Researcher: The starting design is a 67-residue minibinder with three helices, and its target is a bacterial helix-turn-helix domain protein.

The target sequence is: MTEFQQQFSKRLKEIRIASGLSQEEFAEAVGVAPKTVSYWENGHNAISFNKLPVMANALGIPIYKLFVFTDSLTKNSNQDIMEFLSSMTEKERLTVLAVIKAILMLK

The starting binder is: SDDDEDRRMRRLLRRFFRTLRRILRLIKAGKTGSAAFARNLARAKDIVAGLRGFPFIMAMLERAANN

A model of the two together, with the target as the first chain:
Amino acid sequence: MTEFQQQFSKRLKEIRIASGLSQEEFAEAVGVAPKTVSYWENGHNAISFNKLPVMANALGIPIYKLFVFTDSLTKNSNQDIMEFLSSMTEKERLTVLAVIKAILMLK
Amino acid sequence: SDDDEDRRMRRLLRRFFRTLRRILRLIKAGKTGSAAFARNLARAKDIVAGLRGFPFIMAMLERAANN
Repeated sequence: MTEFQQQFSKRLKEIRIASGLSQEEFAEAVGVAPKTVSYWENGHNAISFNKLPVMANALGIPIYKLFVFTDSLTKNSNQDIMEFLSSMTEKERLTVLAVIKAILMLK
Repeated sequence: SDDDEDRRMRRLLRRFFRTLRRILRLIKAGKTGSAAFARNLARAKDIVAGLRGFPFIMAMLERAANN
């Protein structure tokens, strides 16, 4: 079991518990057996891509939170952000990040 | 198409960065009470609304903001 699979399995369990769902309730919402959820959370089974949207819905989260930490999903966007920040001083970067945070908190 | 959505995402992100640079210049100039500052803040908010359709971008911005 890869370190990536371990981290994903741990994250899935943490989010499920935070959502207040038992393994059985989560399994029902996703359309799988409870043993399948147990296998996912222990890193024993590969998760099918077609299950990811249903999992996000059952957990009450945006689907992107299931993908946030894969290098391949963020590579081009990381580069764009790094290029933007690279021309700035540390003080300027902190100011820009504070502005971004303020904009994201305002809906 | 996927190519069209990717080009739209990159345009929005470039516009967002330009707008953030304008906001930074106005802050450094002490012009946070100016109409230009308010316009650029409103523009930045509009651009973020468009970026919410791109989950990877939103995740990266949220991580950066919370770092």

How does it sit?

Modeller: It has no reliable placement on the target. Every structure and binding outcome we discuss is a computed prediction, not a measurement.

Researcher: Each round edits the best binder so far, the template. What do I27K in helix 1 and A65H in helix 3 do?

Modeller: They give a predicted loss and are dropped. Both replace nonpolar side chains with polar ones, but neither design settles on the target, so no contacts explain the result.

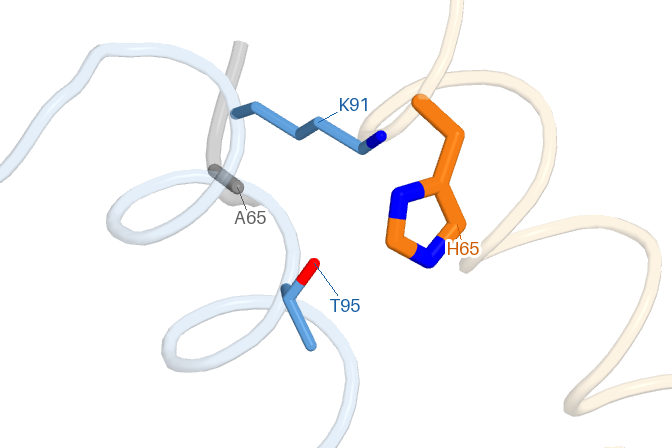
A65H near target Lys91 and Thr95, with the old binder laid onto the new pose, the old side chain gray, the new one orange and target residues blue. Only one of the repeated predictions is pictured each time, with dashes for its possible hydrogen bonds; the text goes by what most predictions agree on, which may be fewer bonds.

Researcher: What about L24Y in helix 1?

Modeller: It underperforms in silico, so leucine stays. Tyrosine is bulkier and adds a hydroxyl, but the binder's position remains too uncertain to say why that matters.

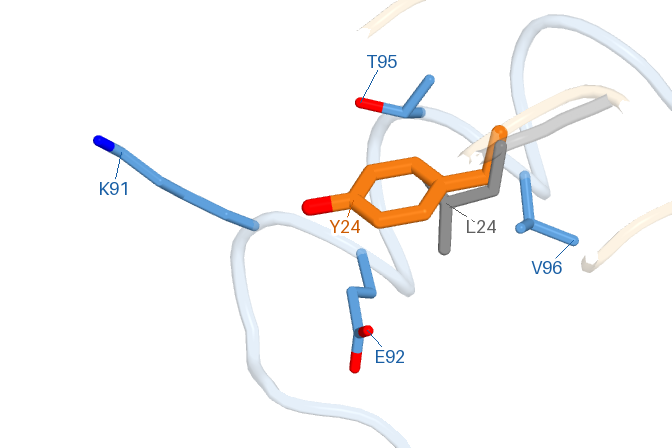
L24Y near target Glu92, Thr95 and Val96, with the old binder laid onto the new pose.

Researcher: And M60L with A65V, both in helix 3?

Modeller: That is a predicted gain, and the pair enters the template. The binder now has a well-defined pose, with its Leu60 against target Asn78 and Ile81, and its Val65 against target Leu97, Ile100 and Lys101. Leucine is less flexible than methionine and valine offers more nonpolar surface than alanine, so either or both may help seat the helix.

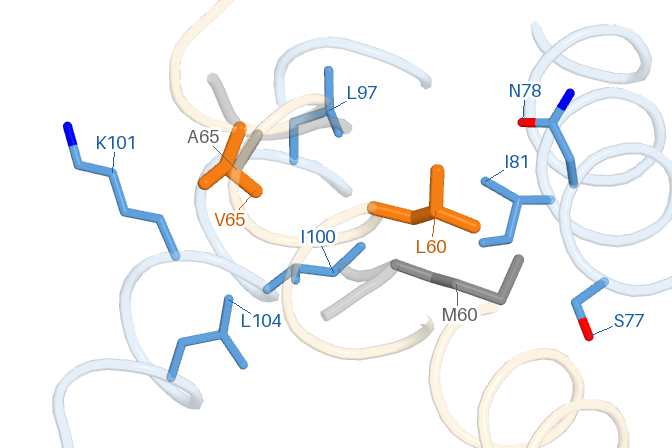
M60L and A65V with target Asn78, Ile81, Leu97, Ile100 and Lys101.

Researcher: How do V48A in helix 2 and F56E in helix 3 fare?

Modeller: They are predicted to be tolerated, with no clear change, and the template stands. Alanine gives up most of valine's contact with target Ile103. Glutamate trades phenylalanine's contact with target Thr74 for target Thr70 and a salt bridge to target Arg11. The effects may cancel, though other contacts change too.

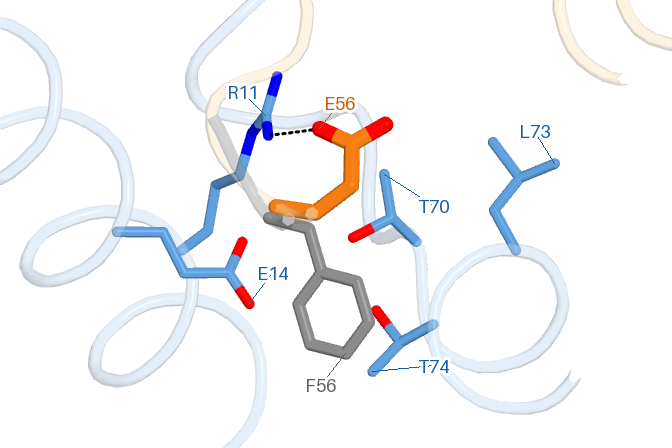
F56E near target Arg11, Thr70 and Thr74, with the old binder laid onto the new pose.

Researcher: What comes of D6Y in helix 1 with V65L?

Modeller: A predicted loss, so neither is kept. Tyrosine meets target Leu73, as aspartate does. Binder Leu65 keeps target Leu97 but exchanges Ile100 and Lys101 for Leu85 and Arg93. The binder moves, and its Leu60 leaves target Asn78. Extra bulk at either site could be responsible.

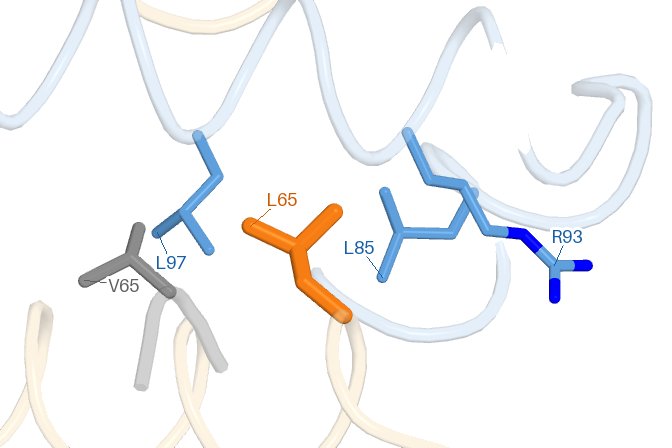
V65L near target Leu85, Arg93 and Leu97, with the old binder laid onto the new pose.

Researcher: And I57Y in helix 3?

Modeller: It underperforms in silico and is set aside. Isoleucine only grazes target Ser77, whereas tyrosine rests on both Ser77 and Ile81. But the binder shifts, and despite new contacts elsewhere, its Leu24 loses target Val96, its Val48 loses target Ile103, and its Arg52 loses a hydrogen bond to the backbone of target Leu104. Accommodating the ring seems to cost more than it adds.

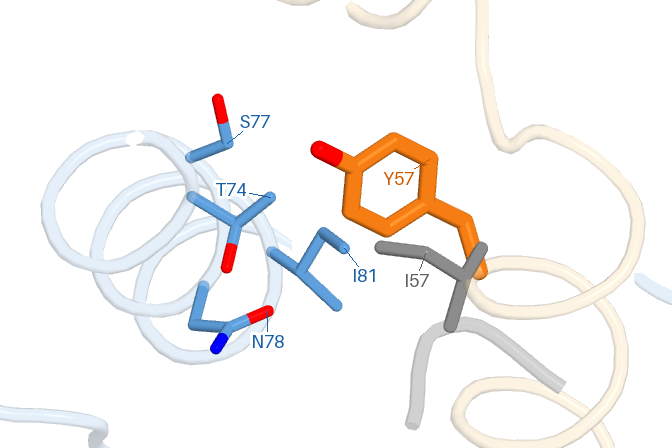
I57Y with target Ser77 and Ile81.

Researcher: What does L20V in helix 1 do?

Modeller: It is predicted to be severely damaging. Binder Leu20 lies against target Phe84 and Ile100, and with valine the design has no dependable pose. Valine is just one carbon smaller, but probably cannot reach across this hydrophobic patch, and it suits helices less well. Leucine stays.

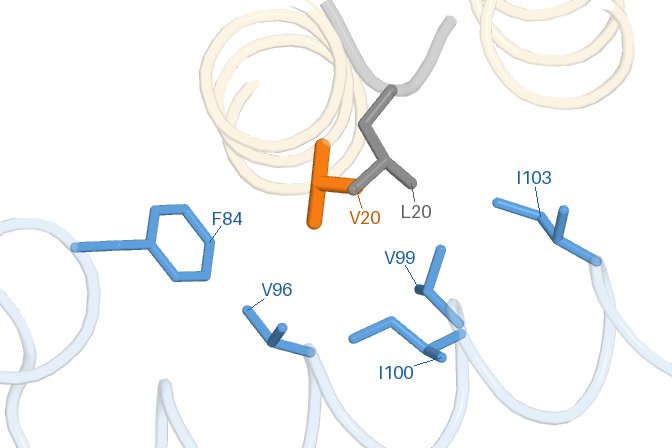
L20V among target Phe84, Val96 and Ile100.

Researcher: How about A44I in helix 2 with E62K in helix 3?

Modeller: The predicted loss is large, and both are discarded. Binder Ala44 and Glu62 only brush target Ile103 and Leu104, respectively, yet the variant loses its defined placement. Crowding by isoleucine or the charge reversal might be the cause; those faint contacts don't settle it.

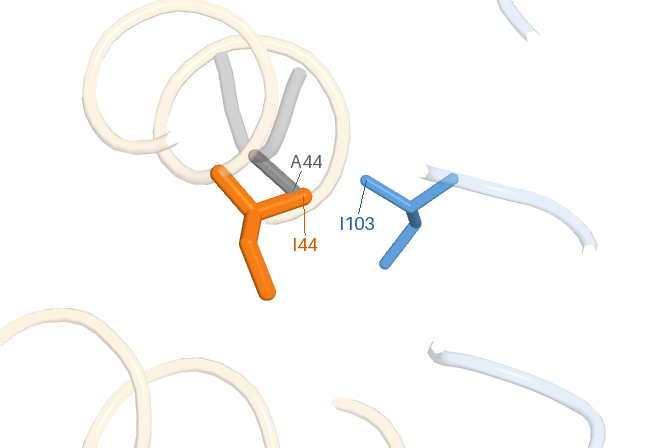
A44I beside target Ile103.

Researcher: What happens with L24V?

Modeller: It underperforms the template in silico and is dropped. Binder Leu24 touches target Glu92, Thr95 and Val96, while valine misses Thr95. Contacts appear elsewhere, but leucine's reach seems to fit this spot better.

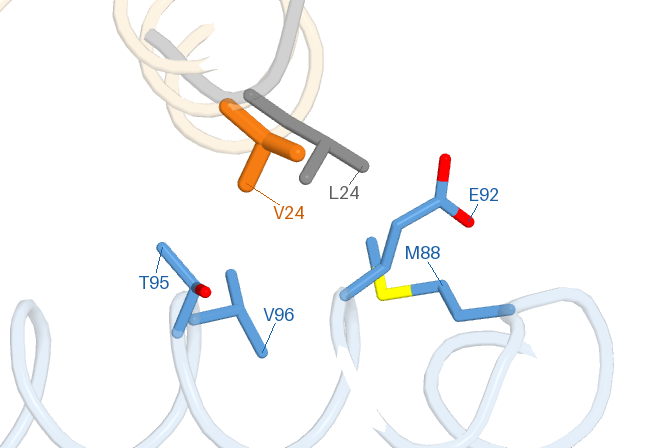
L24V with target Glu92, Thr95 and Val96.

Researcher: And M9R in helix 1 with K45A in helix 2?

Modeller: The pair is predicted to be damaging and is not kept. Binder Met9 contacts target Leu73 and Ser77, whereas arginine retains only Leu73. Alanine loses lysine's glancing contacts with target Leu106 and Lys107. The binder also repositions, breaking its hydrogen bond to target Leu104. That may contribute, but neither edit can be singled out.

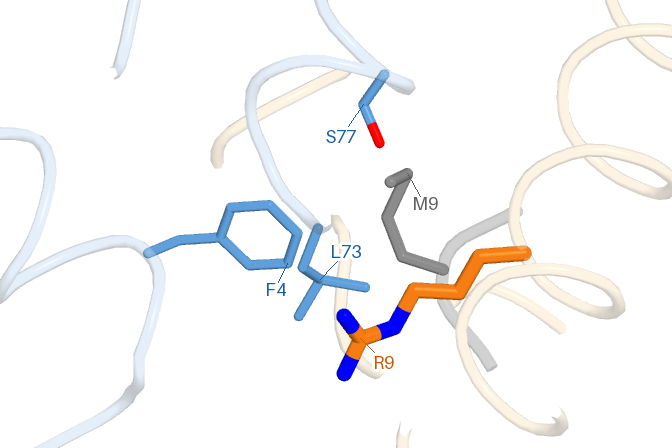
M9R with target Leu73 and Ser77.

Researcher: What about R52A in helix 2 with V65Y?

Modeller: This round gives a predicted loss, leaving the template unchanged. Alanine cannot make arginine's hydrogen bond to the backbone of target Leu104. In an altered pose, binder Tyr65 meets target Phe49 and Pro53 instead of Leu97, Ile100 and Lys101. The ring may be too large for valine's site, though the missing bond could matter as much.

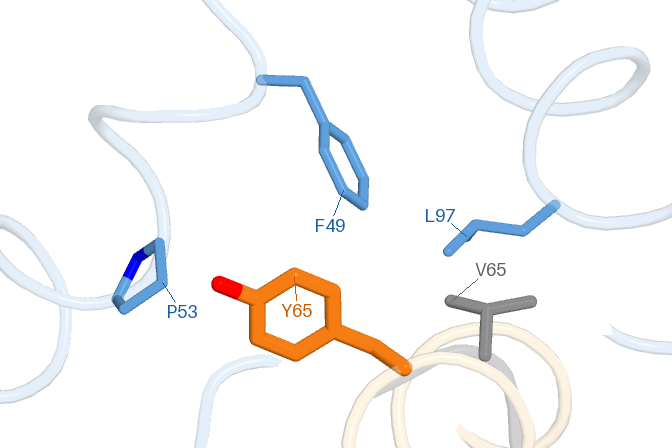
V65Y near target Phe49, Pro53 and Leu97, with the old binder laid onto the new pose.

Researcher: How does L13D in helix 1 fare alongside F56L?

Modeller: The variant underperforms badly in silico and is rejected. In the template, binder Leu13 skims target Ser77, Asp80 and Ile81, and binder Phe56 rests on target Thr74. After the edits, no reliable pose remains. Placing a negative charge near target Asp80 and nonpolar Ile81 is a plausible cause, although F56L may share the blame.

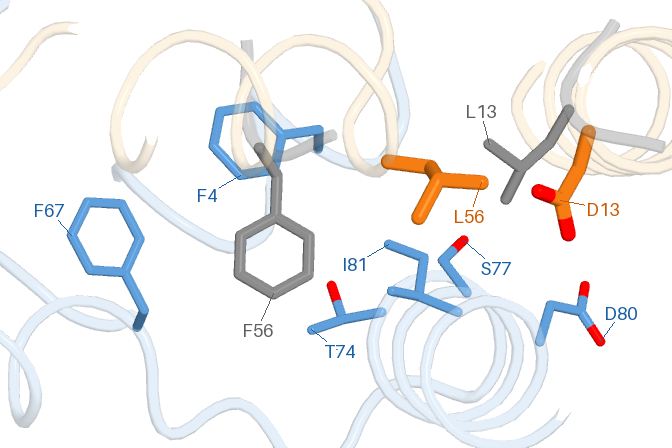
L13D and F56L near target Thr74, Ser77, Asp80 and Ile81, with the variant laid onto the earlier design's pose.

Researcher: And F17L in helix 1 with F56E?

Modeller: They outperform the template in silico, and both carry forward. Binder Leu17 keeps phenylalanine's contacts with target Asp80 and Phe84 but loses Ile81. Binder Glu56 retains target Thr74 and adds target Thr70 and a salt bridge to target Arg11. Meanwhile, binder Arg10 reaches target Asn76, and binder Arg14 pairs with target Asp80. The smaller leucine may let helix 1 settle better, but neither edit appears alone.

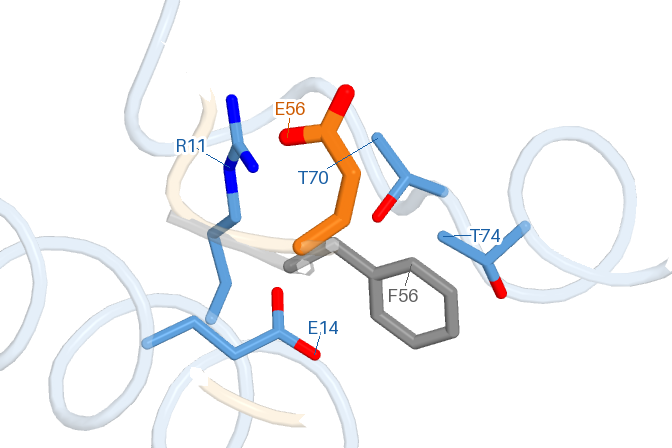
F56E with target Arg11, Thr70 and Thr74, with the old binder laid onto the new pose.

Researcher: What does F54S do, in the loop before helix 3?

Modeller: It is predicted to be advantageous and joins the template. Phenylalanine has no consistent target contact, and serine only brushes target Leu73. Binder Met9 gains contact with that leucine, while binder Glu56 loses its salt bridge and both threonine contacts, which suggests they are dispensable. A small polar residue may suit the loop better, but the contacts don't clearly explain the gain.

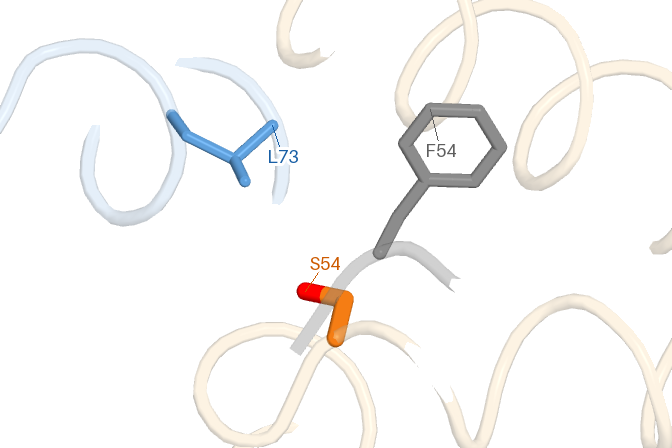
F54S beside target Leu73.

Researcher: How about V48A with A64L in helix 3?

Modeller: The pair is neutral in silico and is not adopted. Binder Val48 contacts target Ile103 and Leu104, whereas alanine scarcely reaches Ile103. At binder position 64, leucine turns a faint contact with target Leu97 into packing against Leu85 and Leu97. Hydrophobic contact gained on one helix may offset that lost on the other.

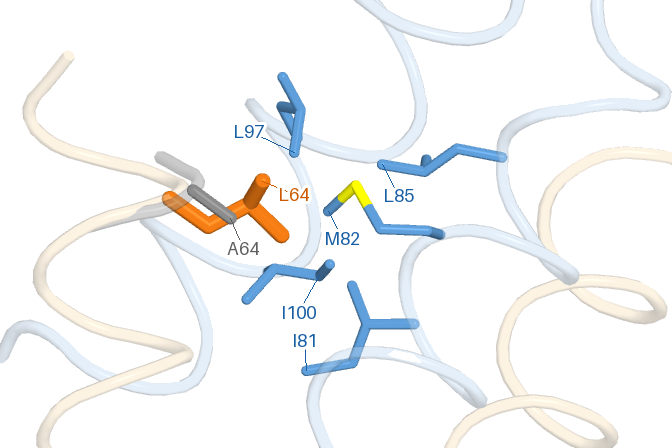
A64L with target Leu85 and Leu97.

Researcher: And R10T in helix 1 with I57L?

Modeller: They bring a predicted loss and are dropped. Binder Arg10 lies against target Asn76 and forms a salt bridge with target Asp80, which short, uncharged threonine cannot replace. Binder Leu57 meets target Leu73 more fully than isoleucine does, but binder Leu60 loses target Ile81. The lost charge pair is a likely contributor, though it is not isolated.

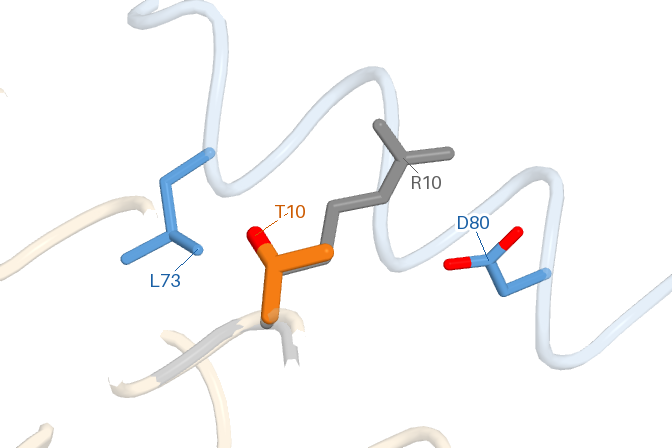
R10T near target Leu73 and Asp80, with the old binder laid onto the new pose.

Researcher: What comes of L13Y?

Modeller: It is predicted to be damaging, so leucine stays. Binder Leu13 now sits against target Ser77 and Ile81. Tyrosine hydrogen-bonds to the backbone of target Ser77 and touches Asp80, but leaves Ile81. Among other changes, binder Leu60 loses target Thr74. The new bond apparently does not repay the disturbed packing.

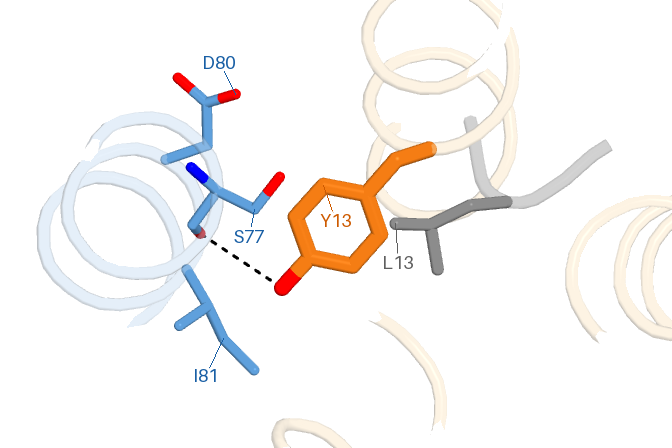
L13Y with target Ser77, Asp80 and Ile81.

Researcher: Which design comes out best overall?

Modeller: The one carrying F17L, F54S, F56E, M60L and A65V. It far outperforms the start in silico and has a confidently predicted interface.

Its sequence is: SDDDEDRRMRRLLRRFLRTLRRILRLIKAGKTGSAAFARNLARAKDIVAGLRGSPEIMALLERAVNN

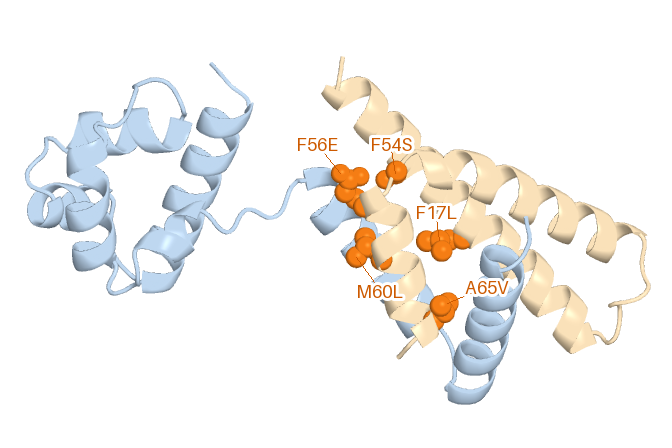
The whole final complex, with the target pale blue, the binder pale orange and side chains that differ from the start as orange spheres.

Researcher: So what does this target want from a binder?

Modeller: The predictions favor a face of medium-sized aliphatic side chains along the target's hydrophobic helices. On binder helix 1, Leu13 covers target Ile81, Leu17 and Leu20 share target Phe84, and Leu24 reaches target Thr95. On the other binder helices, Val48 meets target Ile103 and Leu104, Leu60 meets target Ile81, and Val65 meets target Ile100.

Around that face, they favor long, positive side chains: binder Arg10 and Arg14 for target Asp80, binder Lys28 for target Glu92, and binder Arg52 for the backbone of target Leu104 and Leu106. In the binder's loop, serine is preferred to phenylalanine at 54.

The single edits argue against shortening the binder's leucine at 24 or especially 20, and against tyrosine at 13, 24 or 57. The paired edits warn, less firmly, against aspartate at 13, residues larger than valine at 65, removing arginine at 10 or 52, and combining A44I with E62K. An added local contact is no assurance of a predicted gain when it disturbs the rest of the interface.